A nanobody against a molybdopterin synthase sulfur carrier subunit

We start with a 119-residue nanobody that rests all three of its CDR loops on the molybdopterin synthase sulfur carrier subunit of an Actinomycetes bacterium. Every structure and effect here comes from a computed model of the interface, not from measurement.

The target: MPTIRIPPILRPEAGNNRQVETGGSTVREALNELVTTYPGLANRIFAGDELPQFLNVFIDGQDVRLFDGLDTAVSPGTTVILLPAVAGGAR

The starting nanobody: QVQLAETGGGLVQPGGARTLSCAASESLLDIDWLGWYRQAPGKPRELVAEIDGGGVTDYGDSLKGRFTISRDNAANTVNLQMNNLAPEDTALYYCNAIEQVRRGIREYWGQGTQVTVSS

Predicted structure:
Amino acid sequence: MPTIRIPPILRPEAGNNRQVETGGSTVREALNELVTTYPGLANRIFAGDELPQFLNVFIDGQDVRLFDGLDTAVSPGTTVILLPAVAGGAR
Amino acid sequence: QVQLAETGGGLVQPGGARTLSCAASESLLDIDWLGWYRQAPGKPRELVAEIDGGGVTDYGDSLKGRFTISRDNAANTVNLQMNNLAPEDTALYYCNAIEQVRRGIREYWGQGTQVTVSS
Repeated sequence: MPTIRIPPILRPEAGNNRQVETGGSTVREALNELVTTYPGLANRIFAGDELPQFLNVFIDGQDVRLFDGLDTAVSPGTTVILLPAVAGGAR
Repeated sequence: QVQLAETGGGLVQPGGARTLSCAASESLLDIDWLGWYRQAPGKPRELVAEIDGGGVTDYGDSLKGRFTISRDNAANTVNLQMNNLAPEDTALYYCNAIEQVRRGIREYWGQGTQVTVSS
């Protein structure tokens, strides 16, 4: 099962969990399951059918926007990391 | 590459206090997620404390109140203040950092500093 690592800023809306295991074979499916479980994350994780500009999503250390975005494939053992986008740019 | 170097370990009496520091080879202002972890012999590595780029903190179970993570931007360190230490706090303490870069993230670990609490 994919594992989603939750940064401290989002944990109050994720049941105070540091990580959550989800199903799904794409980033979209994994994040949809997360939001179904923790509805308070919906507007933090999605802007309509897309990722909001204020959130970056990484799989195996790589930004999903460099691939198929939310449609990027995930597998059991994939780690998904959520990080707020930082003004001044990520390095 | 970011290099992390932990200092401040050593022998300490039960009930005592100790501050660990993690110095970074590059500016911590560019680091998105910082943490302290520990590992005692024969046990898995466990979370001690985390701090994100916005200053939001979290702590391992039962450690909040005794342990405090903070950034010192002037010294370019992330610090762990440990109070009321007990023998079960004996471990190798590691610094960890996650940096967002243009195409992804980089994760860094220090070599660790030993804290030993003895009666």

Numbering runs sequentially along each chain, not by an antibody scheme. In CDR1, W33 covers the target's I6, P7, P8 and L83. In CDR2, D52 and V56 lie against target P8, while E50 and D58 form salt bridges with target R11. CDR3 crosses the target's strands: Q100 hydrogen-bonds to N56, I105 rests on F58, and E107 pairs with R5. Each mutant is compared with its parent, the best design so far.

Mutant 1. Here's the takeaway for W33E: predicted binding holds steady. Glutamate gives up target I6 and P7 but still reaches P8 and L83, so the large ring looks dispensable. Nearby target arginines may make the negative charge acceptable. We keep the parent.

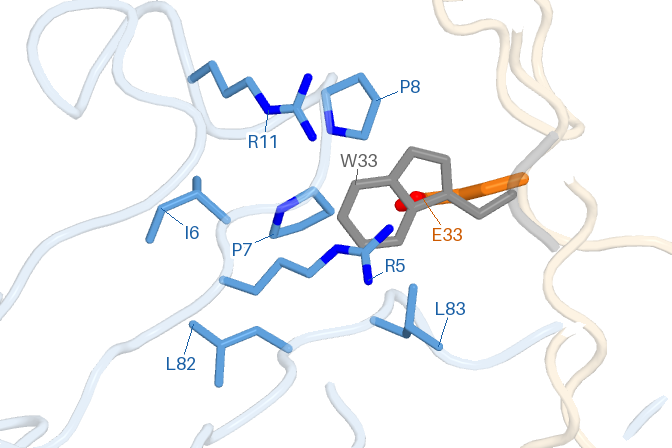
W33E beside target P7, P8 and L83, with the old side chain gray, the new one orange and target residues blue. Only one of the repeated predictions is pictured each time, with dashes for its possible hydrogen bonds; the description keeps to bonds found in a majority of the models.

Mutant 2. Evaluating W33K with G104I suggests far poorer binding, and the model finds no reliable pose. Lysine may be repelled by target R5 and R11, or a branched isoleucine may strain CDR3 where glycine skims target G61 and Q62. We can't separate the two, and drop both.

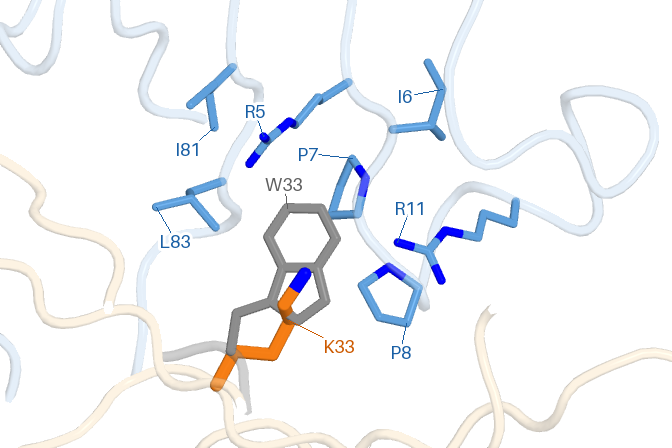
W33K with target R5, P8, R11 and L83.

Mutant 3. Next is Y59K, predicted to bind about as tightly as the parent. This CDR2 tyrosine only grazes target R18, and lysine finds no lasting partner, so there seems little to lose. The parent stays.

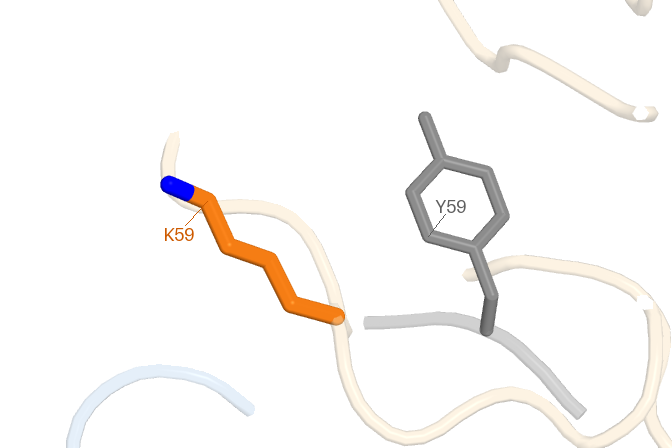
Y59K, with the old binder laid onto the new pose and no target residue close enough to draw.

Mutant 4. When E50Y is introduced, predicted binding declines and the pose becomes uncertain. A neutral ring cannot replace glutamate's salt bridge to target R11, which is the likely cost, though its bulk may also matter. We keep E50.

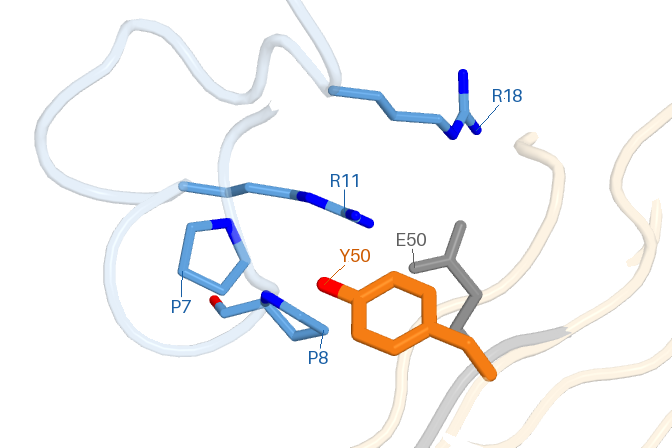
E50Y, laid onto the earlier design's pose, with target P8, R11 and R18.

Mutant 5. The D52E and Q100E variant is a weaker predicted binder, with no dependable placement. In the parent, D52 touches target P8, and Q100 hydrogen-bonds to target N56 and the backbone of P84. Glutamate lacks the amide that can donate to a backbone carbonyl, a plausible cause, but the longer side chain at 52 could contribute. Neither is kept.

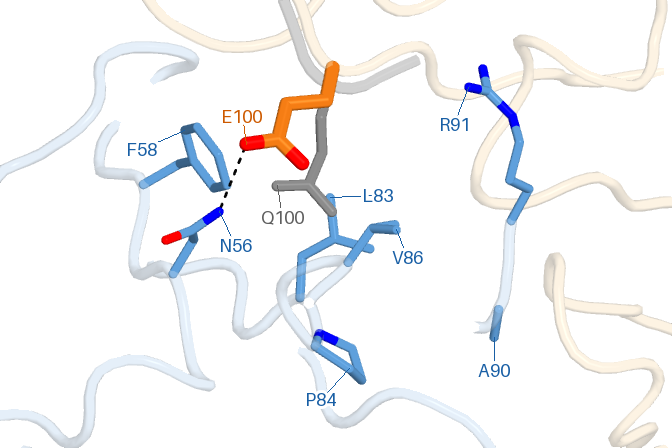
Q100E among target N56, F58, L83 and P84.

Mutant 6. For V101R with G104S, the takeaway is essentially unchanged predicted binding. Valine only brushes target R91, arginine holds on to nothing, and serine skims the target much as glycine does. The binder's R103 gains a salt bridge to target D63 but also nears the positive R65, and these may cancel. The parent stands.

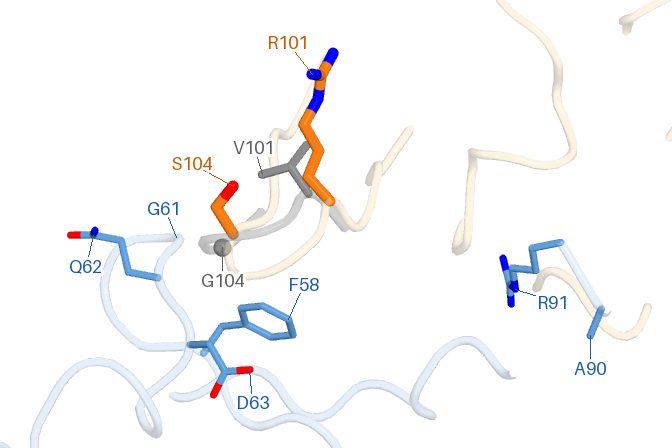
G104S and V101R with target G61, Q62, D63 and R91.

Mutant 7. Modelling D30E suggests unchanged binding. This CDR1 aspartate only just reaches R91, the target's last residue, and the longer glutamate makes no stable contact. We stay with the parent.

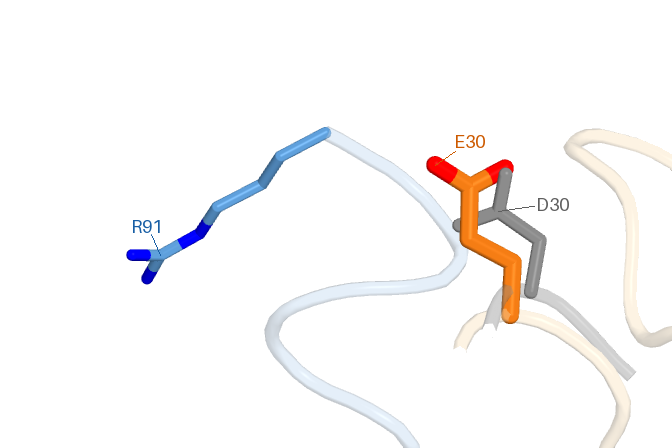
D30E near target R91.

Mutant 8. Now take R102Y, which is expected to match the parent in affinity. This CDR3 arginine hardly meets target A90 and R91, and tyrosine settles on nothing, so the side chain probably contributes little. It isn't carried forward.

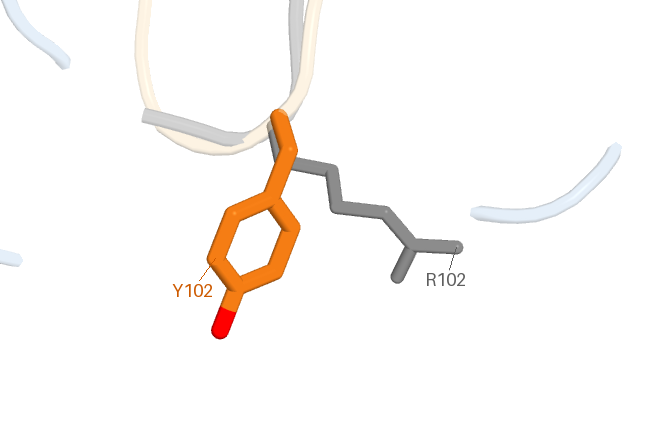
R102Y, with no target residue close enough to draw.

Mutant 9. When D58E goes in, predicted binding falls, and the model no longer places the binder confidently. Aspartate both lies against target R11 and forms a salt bridge with it. Glutamate has the same charge and one more methylene, so this pairing appears sensitive to reach. D58 stays.

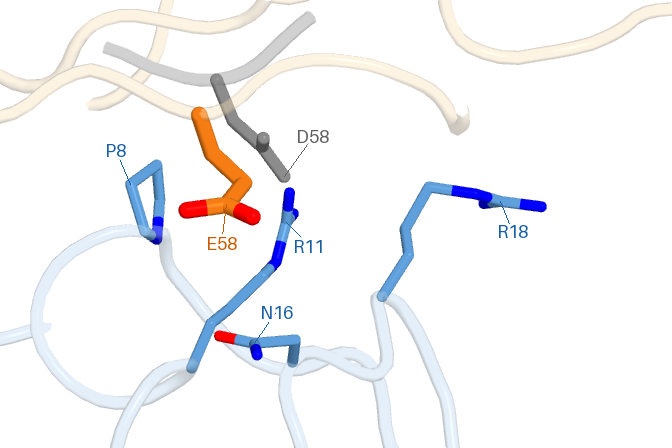
D58E with target P8, R11 and R18.

Mutant 10. The variant with E99D and E107D is predicted to bind more weakly, and its pose is unresolved. E99 has no regular target partner, whereas E107 bridges to target R5. A shorter acid may fall short of that arginine, although an effect of D99 on the loop remains possible. We drop both.

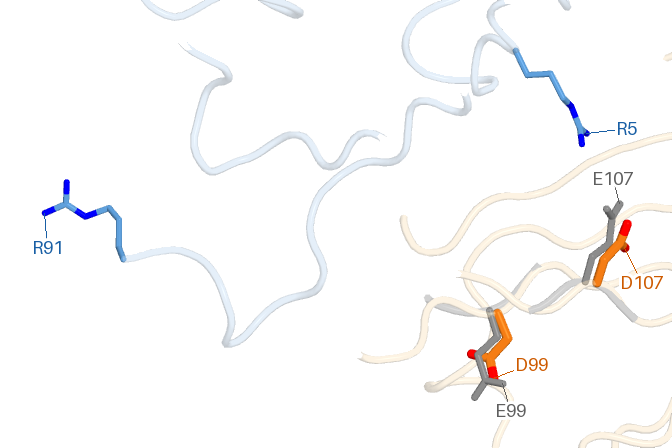
E99D and E107D with target R5 and R91.

Mutant 11. Here's the result for E99Q: predicted binding improves. Glutamine only grazes target R91, but the backbone of the binder's L29 now hydrogen-bonds to that residue. The benefit may be indirect, with the loss of a charge letting the loops settle differently against the target's tail. This becomes the parent.

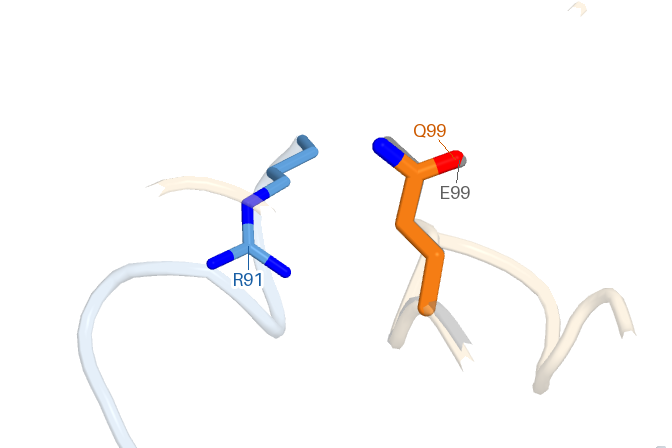
E99Q near target R91.

Mutant 12. Evaluating Q100H points to poorer binding. Histidine still sits against target N56, F58 and L83, but the hydrogen bonds to N56 and the P84 backbone disappear. The binder's W33, D52 and I105 lose some packing too. A rigid ring apparently cannot place its polar atoms as glutamine does, so we keep Q100.

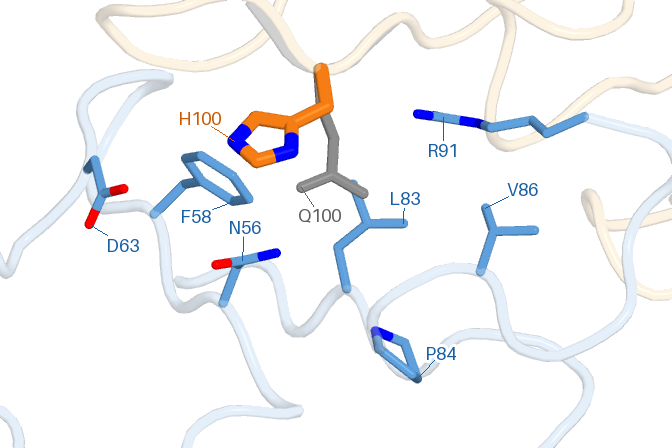
Q100H among target N56, F58, L83 and P84.

Mutant 13. Next come D30S and D32Y together, giving a much looser predicted binder. In this parent both aspartates form salt bridges with target R91, and both bridges go, along with L29's hydrogen bond. Y32 reaches target N56, L83 and V86, while the binder's Q100 loses its hold on L83 and P84. Tyrosine may be crowding glutamine out, though the pair doesn't isolate that. Both are discarded.

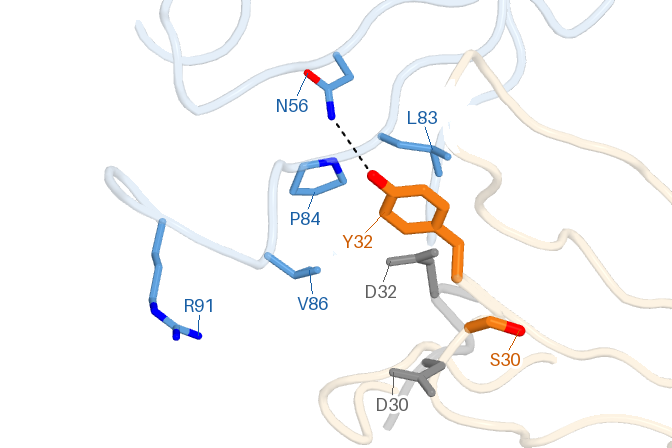
D32Y and D30S with target N56, L83, V86 and R91.

Mutant 14. When D30R and W33I are introduced together, predicted binding improves. R30 surrenders the salt bridge to target R91, and L29's hydrogen bond goes too. I33 keeps target P8 and L83 while releasing I6 and P7. A compact hydrophobic group may suit that patch, but the contacts are mostly losses and don't explain the gain. Both mutations enter the parent.

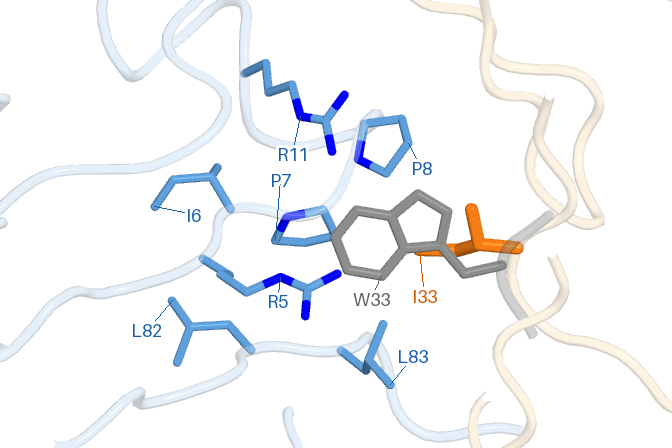
W33I with target P7, P8 and L83.

Mutant 15. The Q100Y and I105L variant is predicted to be far weaker. Leucine preserves isoleucine's contacts with target F58, G61 and I81. Tyrosine hydrogen-bonds to target D63, but forfeits the bonds to N56 and P84 and the packing on L83. That makes position 100 the likelier culprit, in line with the histidine result. We take neither.

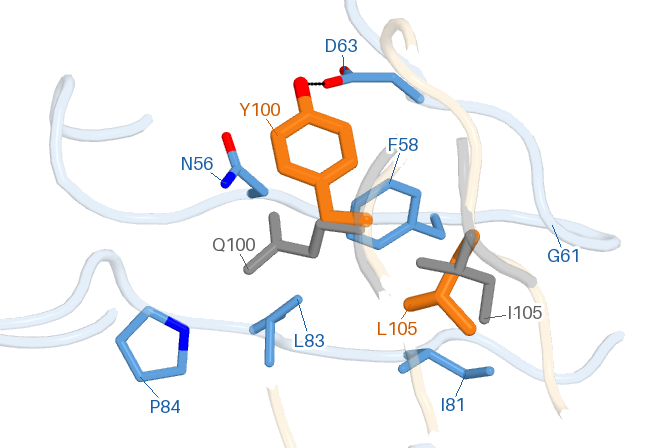
Q100Y and I105L with target N56, F58, G61, D63 and L83.

Mutant 16. The takeaway for I33V with I98Y is that predicted binding deteriorates. Valine holds target P8 but no longer reaches L83. In CDR3, Y98 turns a glancing contact with target R5 into packing and a hydrogen bond, yet the pair still loses. Valine may be too short, or tyrosine too bulky. The parent stays.

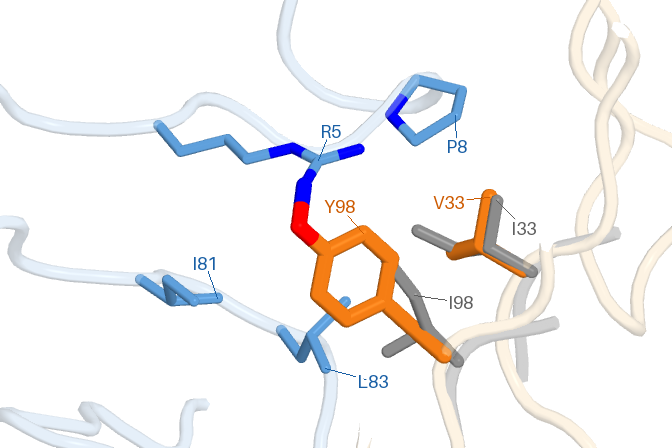
I33V and I98Y with target R5, P8 and L83.

Mutant 17. Modelling R30S with G104K suggests better binding. Serine gives up only a faint contact with target R91, while lysine lies along target Q62, which glycine merely skims. The binder's R103 bridges to target D63 and nears R65, but that also happens in mutant 6 without benefit. So the Q62 contact, or removing a positive charge near R91, may be what helps. We carry both forward.

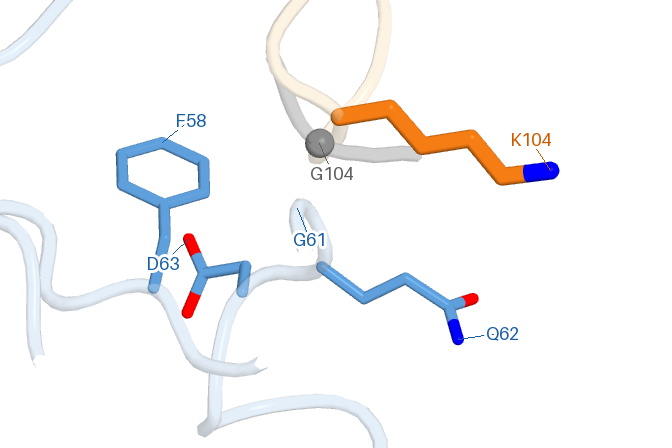
G104K with target G61, Q62 and D63.

Mutant 18. Here we have I105V, predicted to bind more tightly than the parent. Valine keeps target F58, L83 and the backbone hydrogen bond to G61, and trades packing on I81 for G61. Elsewhere, I33 reaches target P7, framework Y37 meets target R18, and E107 regains its bridge to target R5. The smaller side chain may let the whole nanobody seat more snugly. We keep it.

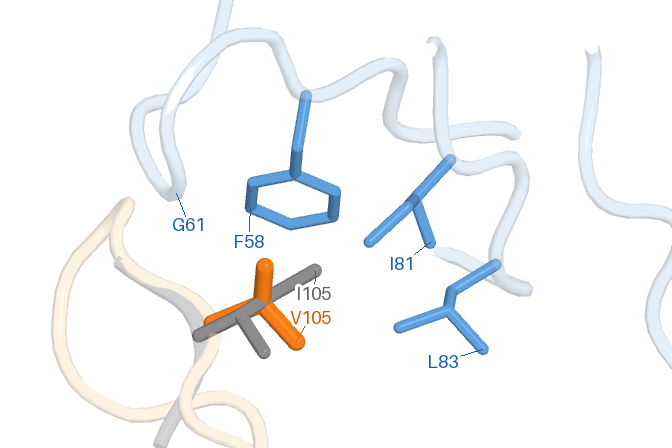
I105V with target F58, G61, I81 and L83.

That gives us the best design overall, carrying D30S, W33I, E99Q, G104K and I105V relative to the start. It is predicted to bind far better, with a confidently modelled interface.

The final nanobody: QVQLAETGGGLVQPGGARTLSCAASESLLSIDILGWYRQAPGKPRELVAEIDGGGVTDYGDSLKGRFTISRDNAANTVNLQMNNLAPEDTALYYCNAIQQVRRKVREYWGQGTQVTVSS

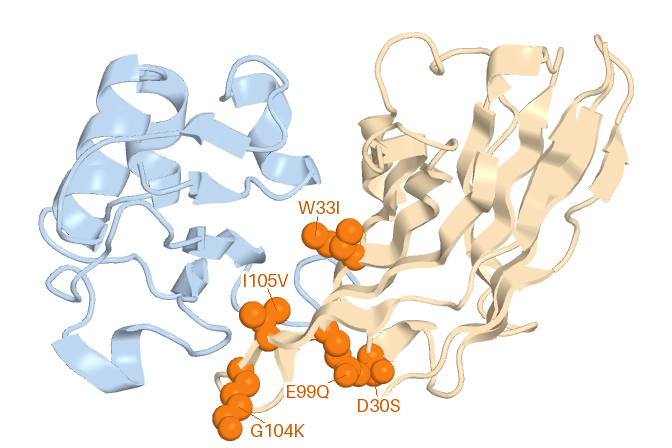
The final complex, with the target pale blue, the binder pale orange and side chains that differ from the start as orange spheres.

So what does this target want? The predictions favor acids of the right length facing its arginines: binder E50 against R11 and R18, D58 against R11, and probably E107 against R5. They favor glutamine at binder position 100, hydrogen-bonding to target N56 and P84. On the nonpolar surface they favor modest side chains, with I33 over target P8 and L83, V56 over P8 and I9, and V105 over F58 and L83. The backbones of binder residues 103 and 105 pair with target D63 and G61.

Around that core, the predictions prefer neutral glutamine at binder position 99 and accommodate lysine at 104. Positions 30, 59, 101 and 102 look permissive, and a salt bridge from 30 to target R91 appears expendable. They argue against rings at 50 and 100, and against lengthening D58. With less certainty, since these are tested only in pairs, they also discourage lysine or valine at 33, tyrosine at 32 or 98, isoleucine at 104 and shortening E107.